Q: The target is a DUF2958 domain-containing protein from Streptomyces.

Target sequence: MTTRPTVGGSRFPETNREIRGHDFYPPEGILSQIPPLYATEDVPLLDTEVHLHYFAGGMDWYVAELDPESGLAFGWACITDGEWGYFTLPEIEELRIQGLFVIERDLSFGKKRAGDIIRIASTVAPRK

Starting binder sequence: MTLREQSEKIWEKYGDDLAIFLNRYYRFWRSLSDEEADEAVEILKEIFEENGIDFDIVEEPFRR

A model of the two together, with the target as the first chain:
Amino acid sequence: MTTRPTVGGSRFPETNREIRGHDFYPPEGILSQIPPLYATEDVPLLDTEVHLHYFAGGMDWYVAELDPESGLAFGWACITDGEWGYFTLPEIEELRIQGLFVIERDLSFGKKRAGDIIRIASTVAPRK
Amino acid sequence: MTLREQSEKIWEKYGDDLAIFLNRYYRFWRSLSDEEADEAVEILKEIFEENGIDFDIVEEPFRR
Repeated sequence: MTTRPTVGGSRFPETNREIRGHDFYPPEGILSQIPPLYATEDVPLLDTEVHLHYFAGGMDWYVAELDPESGLAFGWACITDGEWGYFTLPEIEELRIQGLFVIERDLSFGKKRAGDIIRIASTVAPRK
Repeated sequence: MTLREQSEKIWEKYGDDLAIFLNRYYRFWRSLSDEEADEAVEILKEIFEENGIDFDIVEEPFRR
């Protein structure tokens, strides 16, 4: 048996767990509630629920859908400009901003409607 | 506990690893009011100066 990765019960090893001081991946109870990819494709973006929030500095990632096998997420991300799209949680986990700062999971974040998050609502509207 | 005492406790606990220290200090700093956050940056500068560490490597993240 080789090393088995764990992320709140998942298969992804953490690179920066010691520096972060908390688990990057959510506990199983939260993880199991996140829709798989494409499950909310018919929901207007501002009405879709976001389940996780990751942040560092002025950067934010909000997760609406997740494939726990690959770590691929659909959600809203802002590095310089906010937009809906796809990103992987393992790639975010291993980031080292300026070689020093890691991305944190927002441990106080509760599931909420994307349109109730001002940064997200401001980015989508006005679309055109 | 005073802001300085909290800052010095974080340094005492994590100062052997600059990356760990800075990530924990940043989290502490984010929890503060704007006034306290400014003071925490000044304390950080003093800690770095006392230990011969160049503050310029970390100035950008500690802005409001």

A: All structures and effects on binding described here are computed, not measured.

Q: Is arginine 24 to histidine, in the binder's second helix, predicted to improve on the starting design?

A: No, it is a step backward. Arg24 hydrogen-bonds to the backbone of the target's Glu18 and Ile19. Histidine is shorter and usually uncharged, so it may be unable to replace those bonds, though this candidate's placement is too uncertain to tell. The start remains the working design.

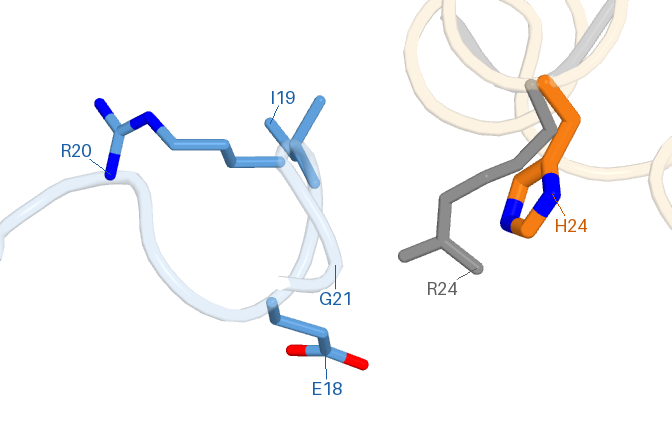
Arginine 24 to histidine near the target's Glu18 and Ile19, with the old side chain gray, the new one orange and target residues blue. Throughout, dashed lines are the polar contacts of just the one model drawn; the text counts only contacts that most of the models share.

Q: Does asparagine 23 to threonine, in the same helix, give better predicted affinity?

A: No, poorer. Asn23 rests against the target's Ile19 and Phe101 and hydrogen-bonds to the backbone of Leu100 and Val102. Threonine keeps only the Val102 bond and leans on Val102 and Glu104. The binder's Tyr26 also loses its bond to the target's Gly57 backbone, and new contacts nearby apparently fail to compensate.

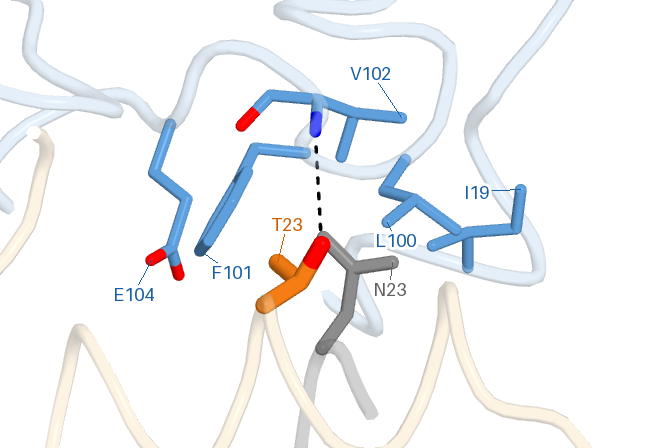
Asparagine 23 to threonine, with the target's Ile19, Leu100, Phe101, Val102 and Glu104.

Q: Is predicted binding impaired by arginine 24 to tryptophan?

A: Yes, it is impaired. The candidate has no reliable placement on the target. A rigid, bulky ring is probably a poor substitute for the flexible arginine that reaches the target's backbone at Glu18 and Ile19.

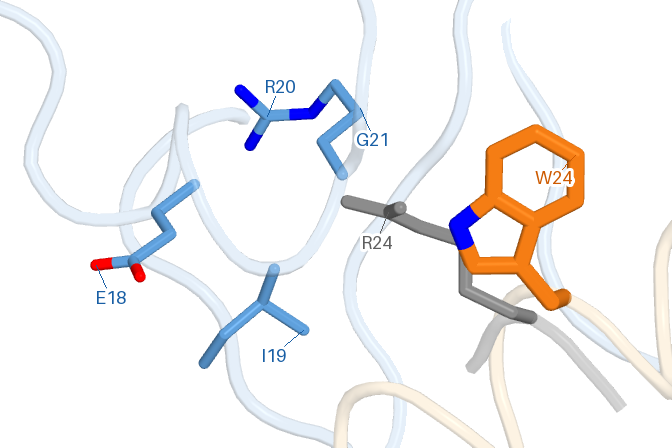
Arginine 24 to tryptophan beside the target's Glu18, Ile19, Arg20 and Gly21.

Q: Does arginine 24 to tyrosine make a better or a worse binder in the predictions?

A: A worse one. Tyrosine makes no lasting contact with the target, so arginine's backbone bonds disappear, and the binder's Asn23 loses touch with the target's Phe101. A hydroxyl can donate a hydrogen bond, but here it does not take over arginine's role.

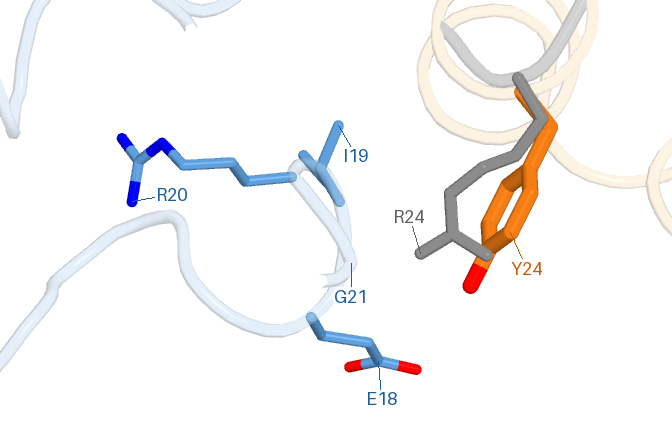
Arginine 24 to tyrosine, shown with target residues Glu18 to Gly21.

Q: Is alanine 19 to aspartate, also in the second helix, a predicted improvement?

A: No, it is roughly equal. The binder's Ala19 only grazes the target, whereas aspartate sits against the target's Ile19 and forms a salt bridge with Arg96. Meanwhile the binder's Val58 gains contact with the target's Leu100, and its Leu22 loses Leu100 and Phe101. Gains and losses may cancel, and the edit is not kept.

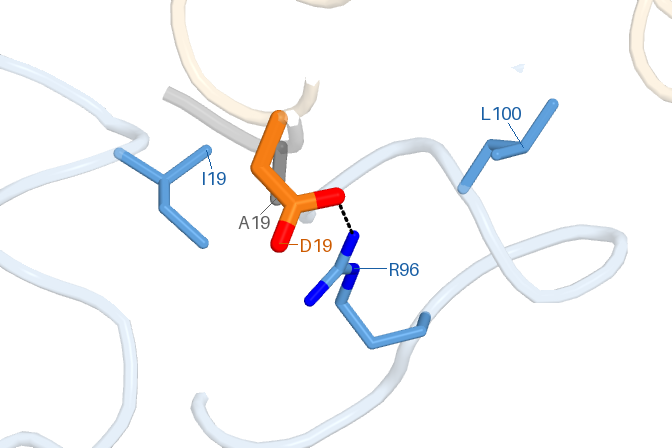
Alanine 19 to aspartate, with the target's Ile19, Arg96 and Leu100.

Q: Is better affinity expected from asparagine 23 to glutamate?

A: No, far poorer, and the binder's position becomes uncertain. Asparagine's amide can both donate and accept hydrogen bonds with the target's backbone. Glutamate is longer, normally only accepts, and would bring a charge beside the target's nonpolar Ile19 and Phe101, any of which could explain the drop.

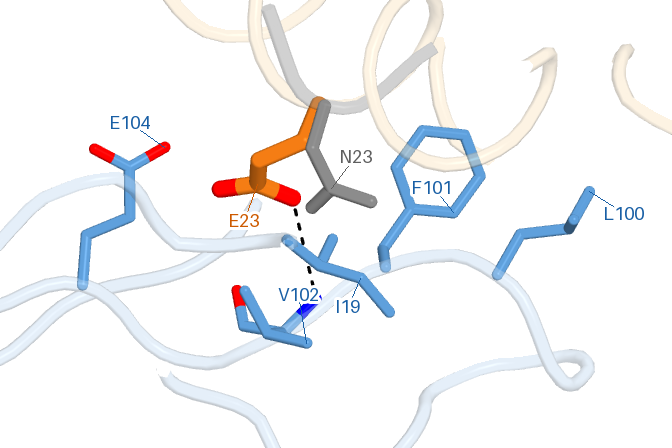
Asparagine 23 to glutamate among the target's Ile19, Leu100, Phe101, Val102 and Glu104.

Q: Does arginine 24 to valine impair modelled binding?

A: Yes, it does. No dependable arrangement of the complex emerges. Valine's short side chain cannot hydrogen-bond to the target's Glu18 or Ile19, and its setback suggests that ring bulk alone does not explain the earlier results here.

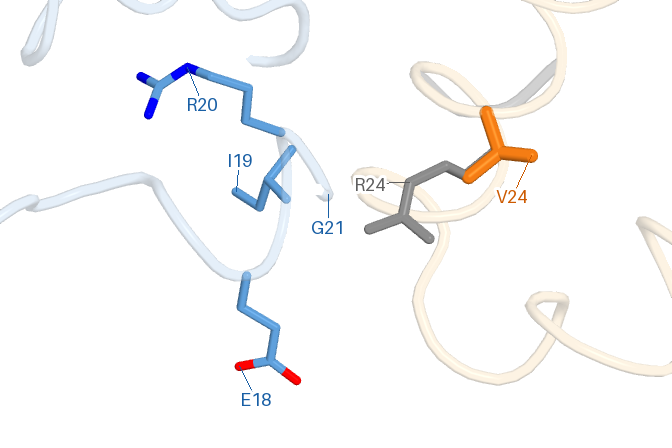
Arginine 24 to valine near the target's Glu18, Ile19, Arg20 and Gly21.

Q: Is the binder predicted to be better or worse with leucine 22 to alanine, in the second helix?

A: Better. Leu22 lies against the target's Leu100 and Phe101, and alanine keeps only Phe101. However, the binder's Ala19 now meets the target's Ile19, and its Ile57 meets Leu100. The smaller side chain may let the surrounding surfaces settle together. This candidate becomes the working design.

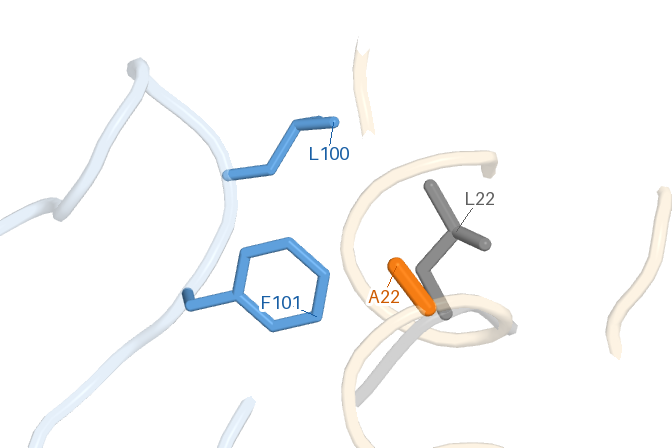
Leucine 22 to alanine beside the target's Leu100 and Phe101.

Q: Is proline 61 to leucine, in the binder's fourth helix, predicted to improve on that working design?

A: No, they are about level. Leucine touches the target's Phe101 just as proline does, and the binder's Glu60 gains a hydrogen bond to the target's Gln98. Neither that bond nor the larger nonpolar side chain brings a clear benefit, so proline stays.

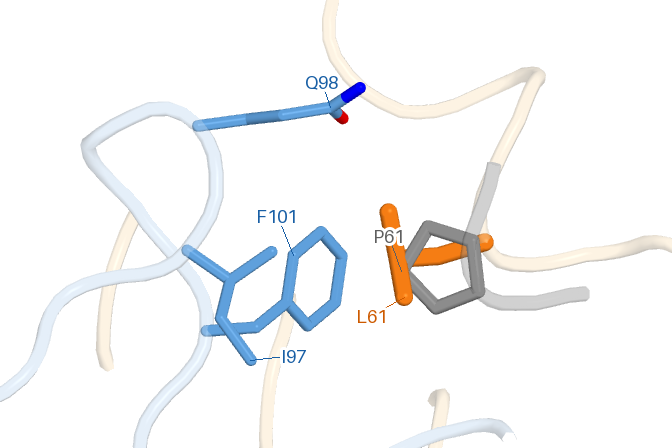
Proline 61 to leucine, with the target's Ile97, Gln98 and Phe101.

Q: Does arginine 24 to leucine give better computed affinity?

A: No, poorer. Arginine's bonds to the target's Glu18 and Ile19 backbone are lost, and leucine finds no stable contact in their place. Leucine suits a helix well, so the likelier problem is the missing reach and hydrogen-bonding tip.

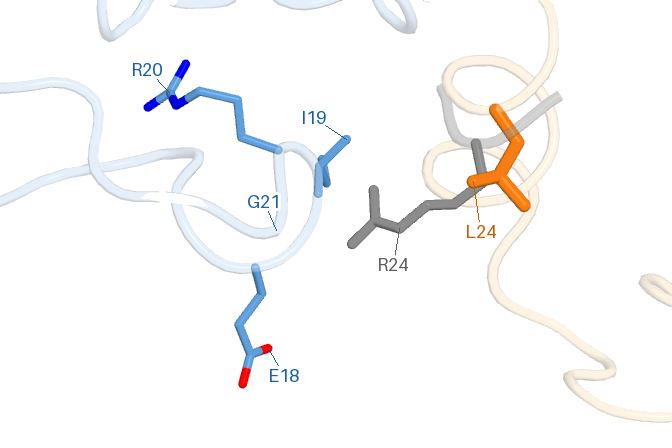
Arginine 24 to leucine alongside target residues Glu18 to Gly21.

Q: Is binding expected to suffer from asparagine 23 to tyrosine?

A: Yes, severely. The prediction cannot place this candidate with any certainty. Asparagine fits against the target's Ile19 and Phe101 while bonding to the backbone of Leu100 and Val102, and a large ring probably cannot match that fit. Alongside threonine and glutamate, this suggests that both size and bonding geometry matter here.

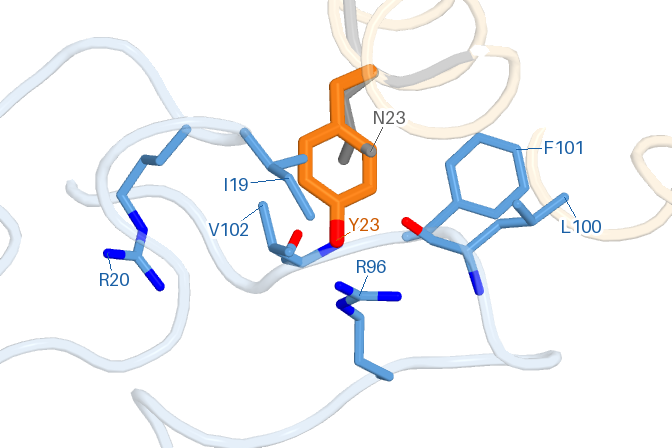
Asparagine 23 to tyrosine, laid onto the earlier design's pose, with target residues including Ile19, Leu100, Phe101 and Val102.

Q: Does alanine 22 to glutamate make a better or a worse predicted binder?

A: A far worse one, with no trustworthy docking position. Ala22 touches the target's Phe101. Glutamate would restore bulk where trimming leucine helps, and put a charge against a nonpolar patch, where shedding its water is likely to be costly. Alanine stays.

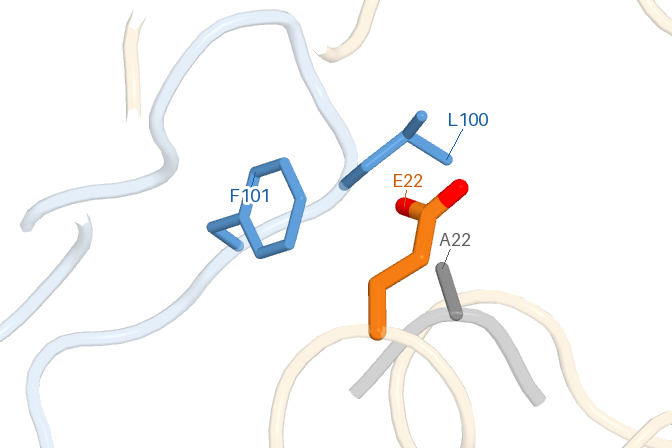
Alanine 22 to glutamate next to the target's Leu100 and Phe101.

Q: Is isoleucine 20 to alanine, in the second helix, an improvement in the predictions?

A: No, it is a large step backward. The binder's Ile20 nestles against the target's Glu18 and Ile19. Alanine holds neither, and the neighbouring binder residue Ala19 also loses the target's Ile19. Unlike position 22, this spot seems to need nonpolar bulk to reach the target.

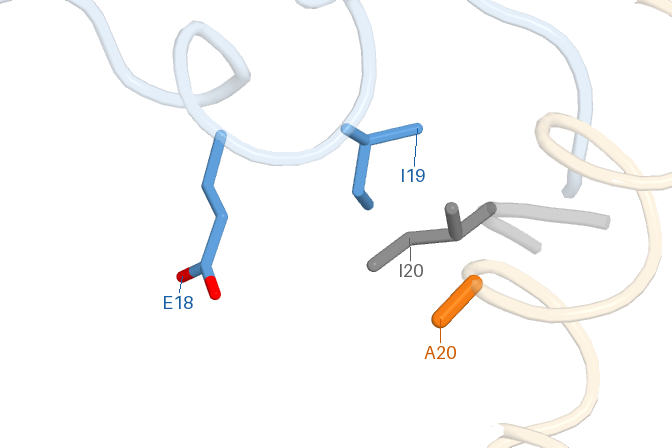
Isoleucine 20 to alanine, with the target's Glu18 and Ile19.

Q: Does arginine 27 to aspartate, further along that helix, raise predicted affinity?

A: No, it is about equal. Arg27 hydrogen-bonds to the backbone of the target's Arg20 and forms a salt bridge with Glu104. Aspartate gives up both and sets a negative charge near Glu104. That looks unfavourable, so the contacts do not explain the tie. The working design keeps arginine.

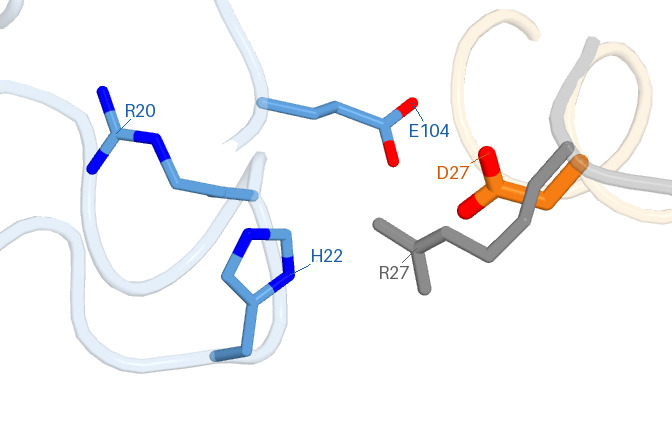
Arginine 27 to aspartate near the target's Arg20, His22 and Glu104.

Q: Is computed binding impaired by aspartate 56 to tyrosine, in the fourth helix?

A: Yes, it is impaired. Asp56 only brushes the target's Gln98, and tyrosine makes no consistent contact. So small a change at the interface leaves the setback unexplained.

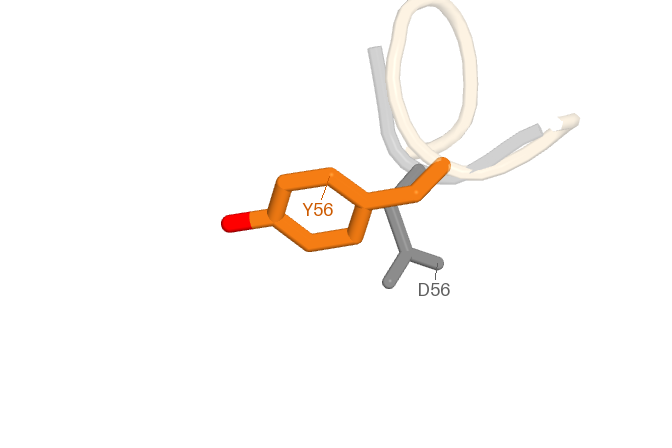
Aspartate 56 to tyrosine, with no target residue close enough to be drawn.

Q: Does arginine 30 to asparagine, in the second helix, leave the modelled binder better or worse?

A: Better. Arg30 lies against the target's Phe55, while asparagine has no persistent contact with the target. The contacts do not account for the gain, though they suggest that touching Phe55 from here is dispensable. The edit joins Ala22 in the working design.

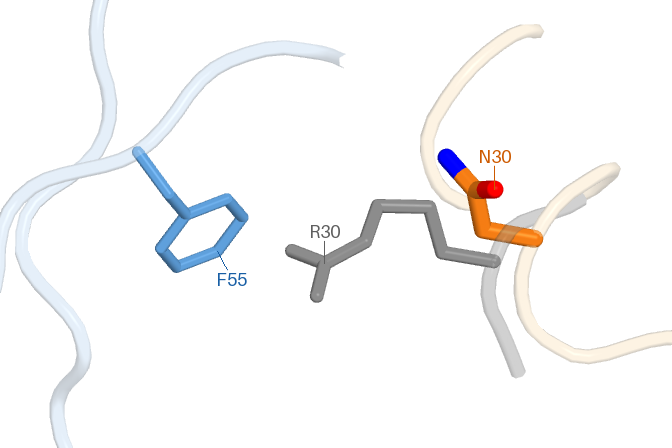
Arginine 30 to asparagine, with the target's Phe55.

Q: Is proline 61 to threonine predicted to improve on the updated working design?

A: Yes, it is an improvement. Threonine keeps proline's contact with the target's Phe101 and adds a hydrogen bond to Gln98. Leucine also replaces proline without a clear gain, albeit in an earlier design, so the benefit plausibly comes from pairing a nonpolar methyl with a hydroxyl. This edit is carried forward.

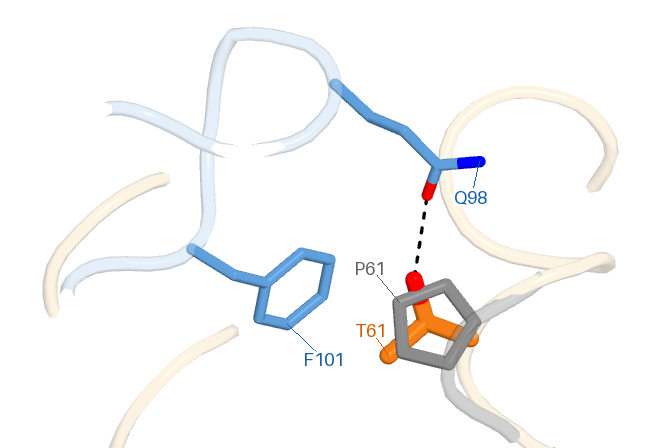
Proline 61 to threonine beside the target's Gln98 and Phe101.

Q: Does phenylalanine 48 to methionine, in the binder's third helix, give better predicted affinity?

A: No, about the same. Neither side chain keeps up any contact with the target. The binder's Leu18 gains a contact with the target's Leu100, without evident benefit, and phenylalanine stays.

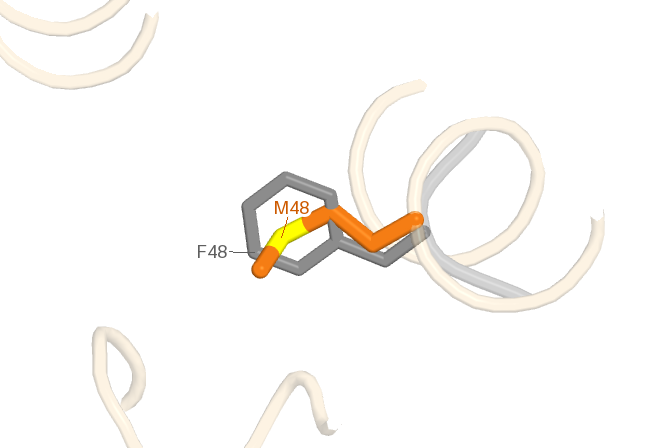
Phenylalanine 48 to methionine, with no target residue near enough to be shown.

Q: Which design comes out best overall?

A: The one combining leucine 22 to alanine, arginine 30 to asparagine and proline 61 to threonine. It is predicted to bind far better than the start, and its interface is modelled with confidence.

Final binder sequence: MTLREQSEKIWEKYGDDLAIFANRYYRFWNSLSDEEADEAVEILKEIFEENGIDFDIVEETFRR

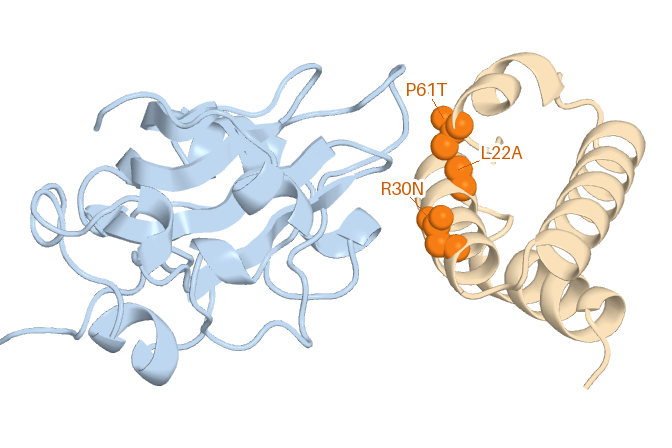
The whole final complex, with the target pale blue, the binder pale orange and the side chains that differ from the start as orange spheres.

Q: What does this target want from a binder?

A: The predictions favour a close nonpolar fit combined with hydrogen bonds to the target's backbone. The target's Phe101 is surrounded by the binder's Ala22, Asn23, Tyr26, Val58, Thr61 and Phe62, while the binder's Ile57 meets Leu100 and its Ala19 and Ile20 cover the target's Ile19. Asn23 bonds to the target's backbone at Leu100 and Val102, Arg24 at Ile19, and Tyr26 at Gly57. The binder's Glu60 and Thr61 bond to the target's Gln98.

On the binder, they favour isoleucine's bulk at 20, a small nonpolar residue at 22, asparagine's compact amide at 23, arginine's long hydrogen-bond donor at 24, asparagine over arginine at 30, and threonine's mixed character at 61. They argue against shrinking 20, putting glutamate at 22, using threonine, glutamate or tyrosine at 23, placing rings or nonpolar side chains at 24, and tyrosine at 56. Salt bridges appear to matter less, since neither gaining one with the target's Arg96 nor losing one with Glu104 clearly changes predicted binding.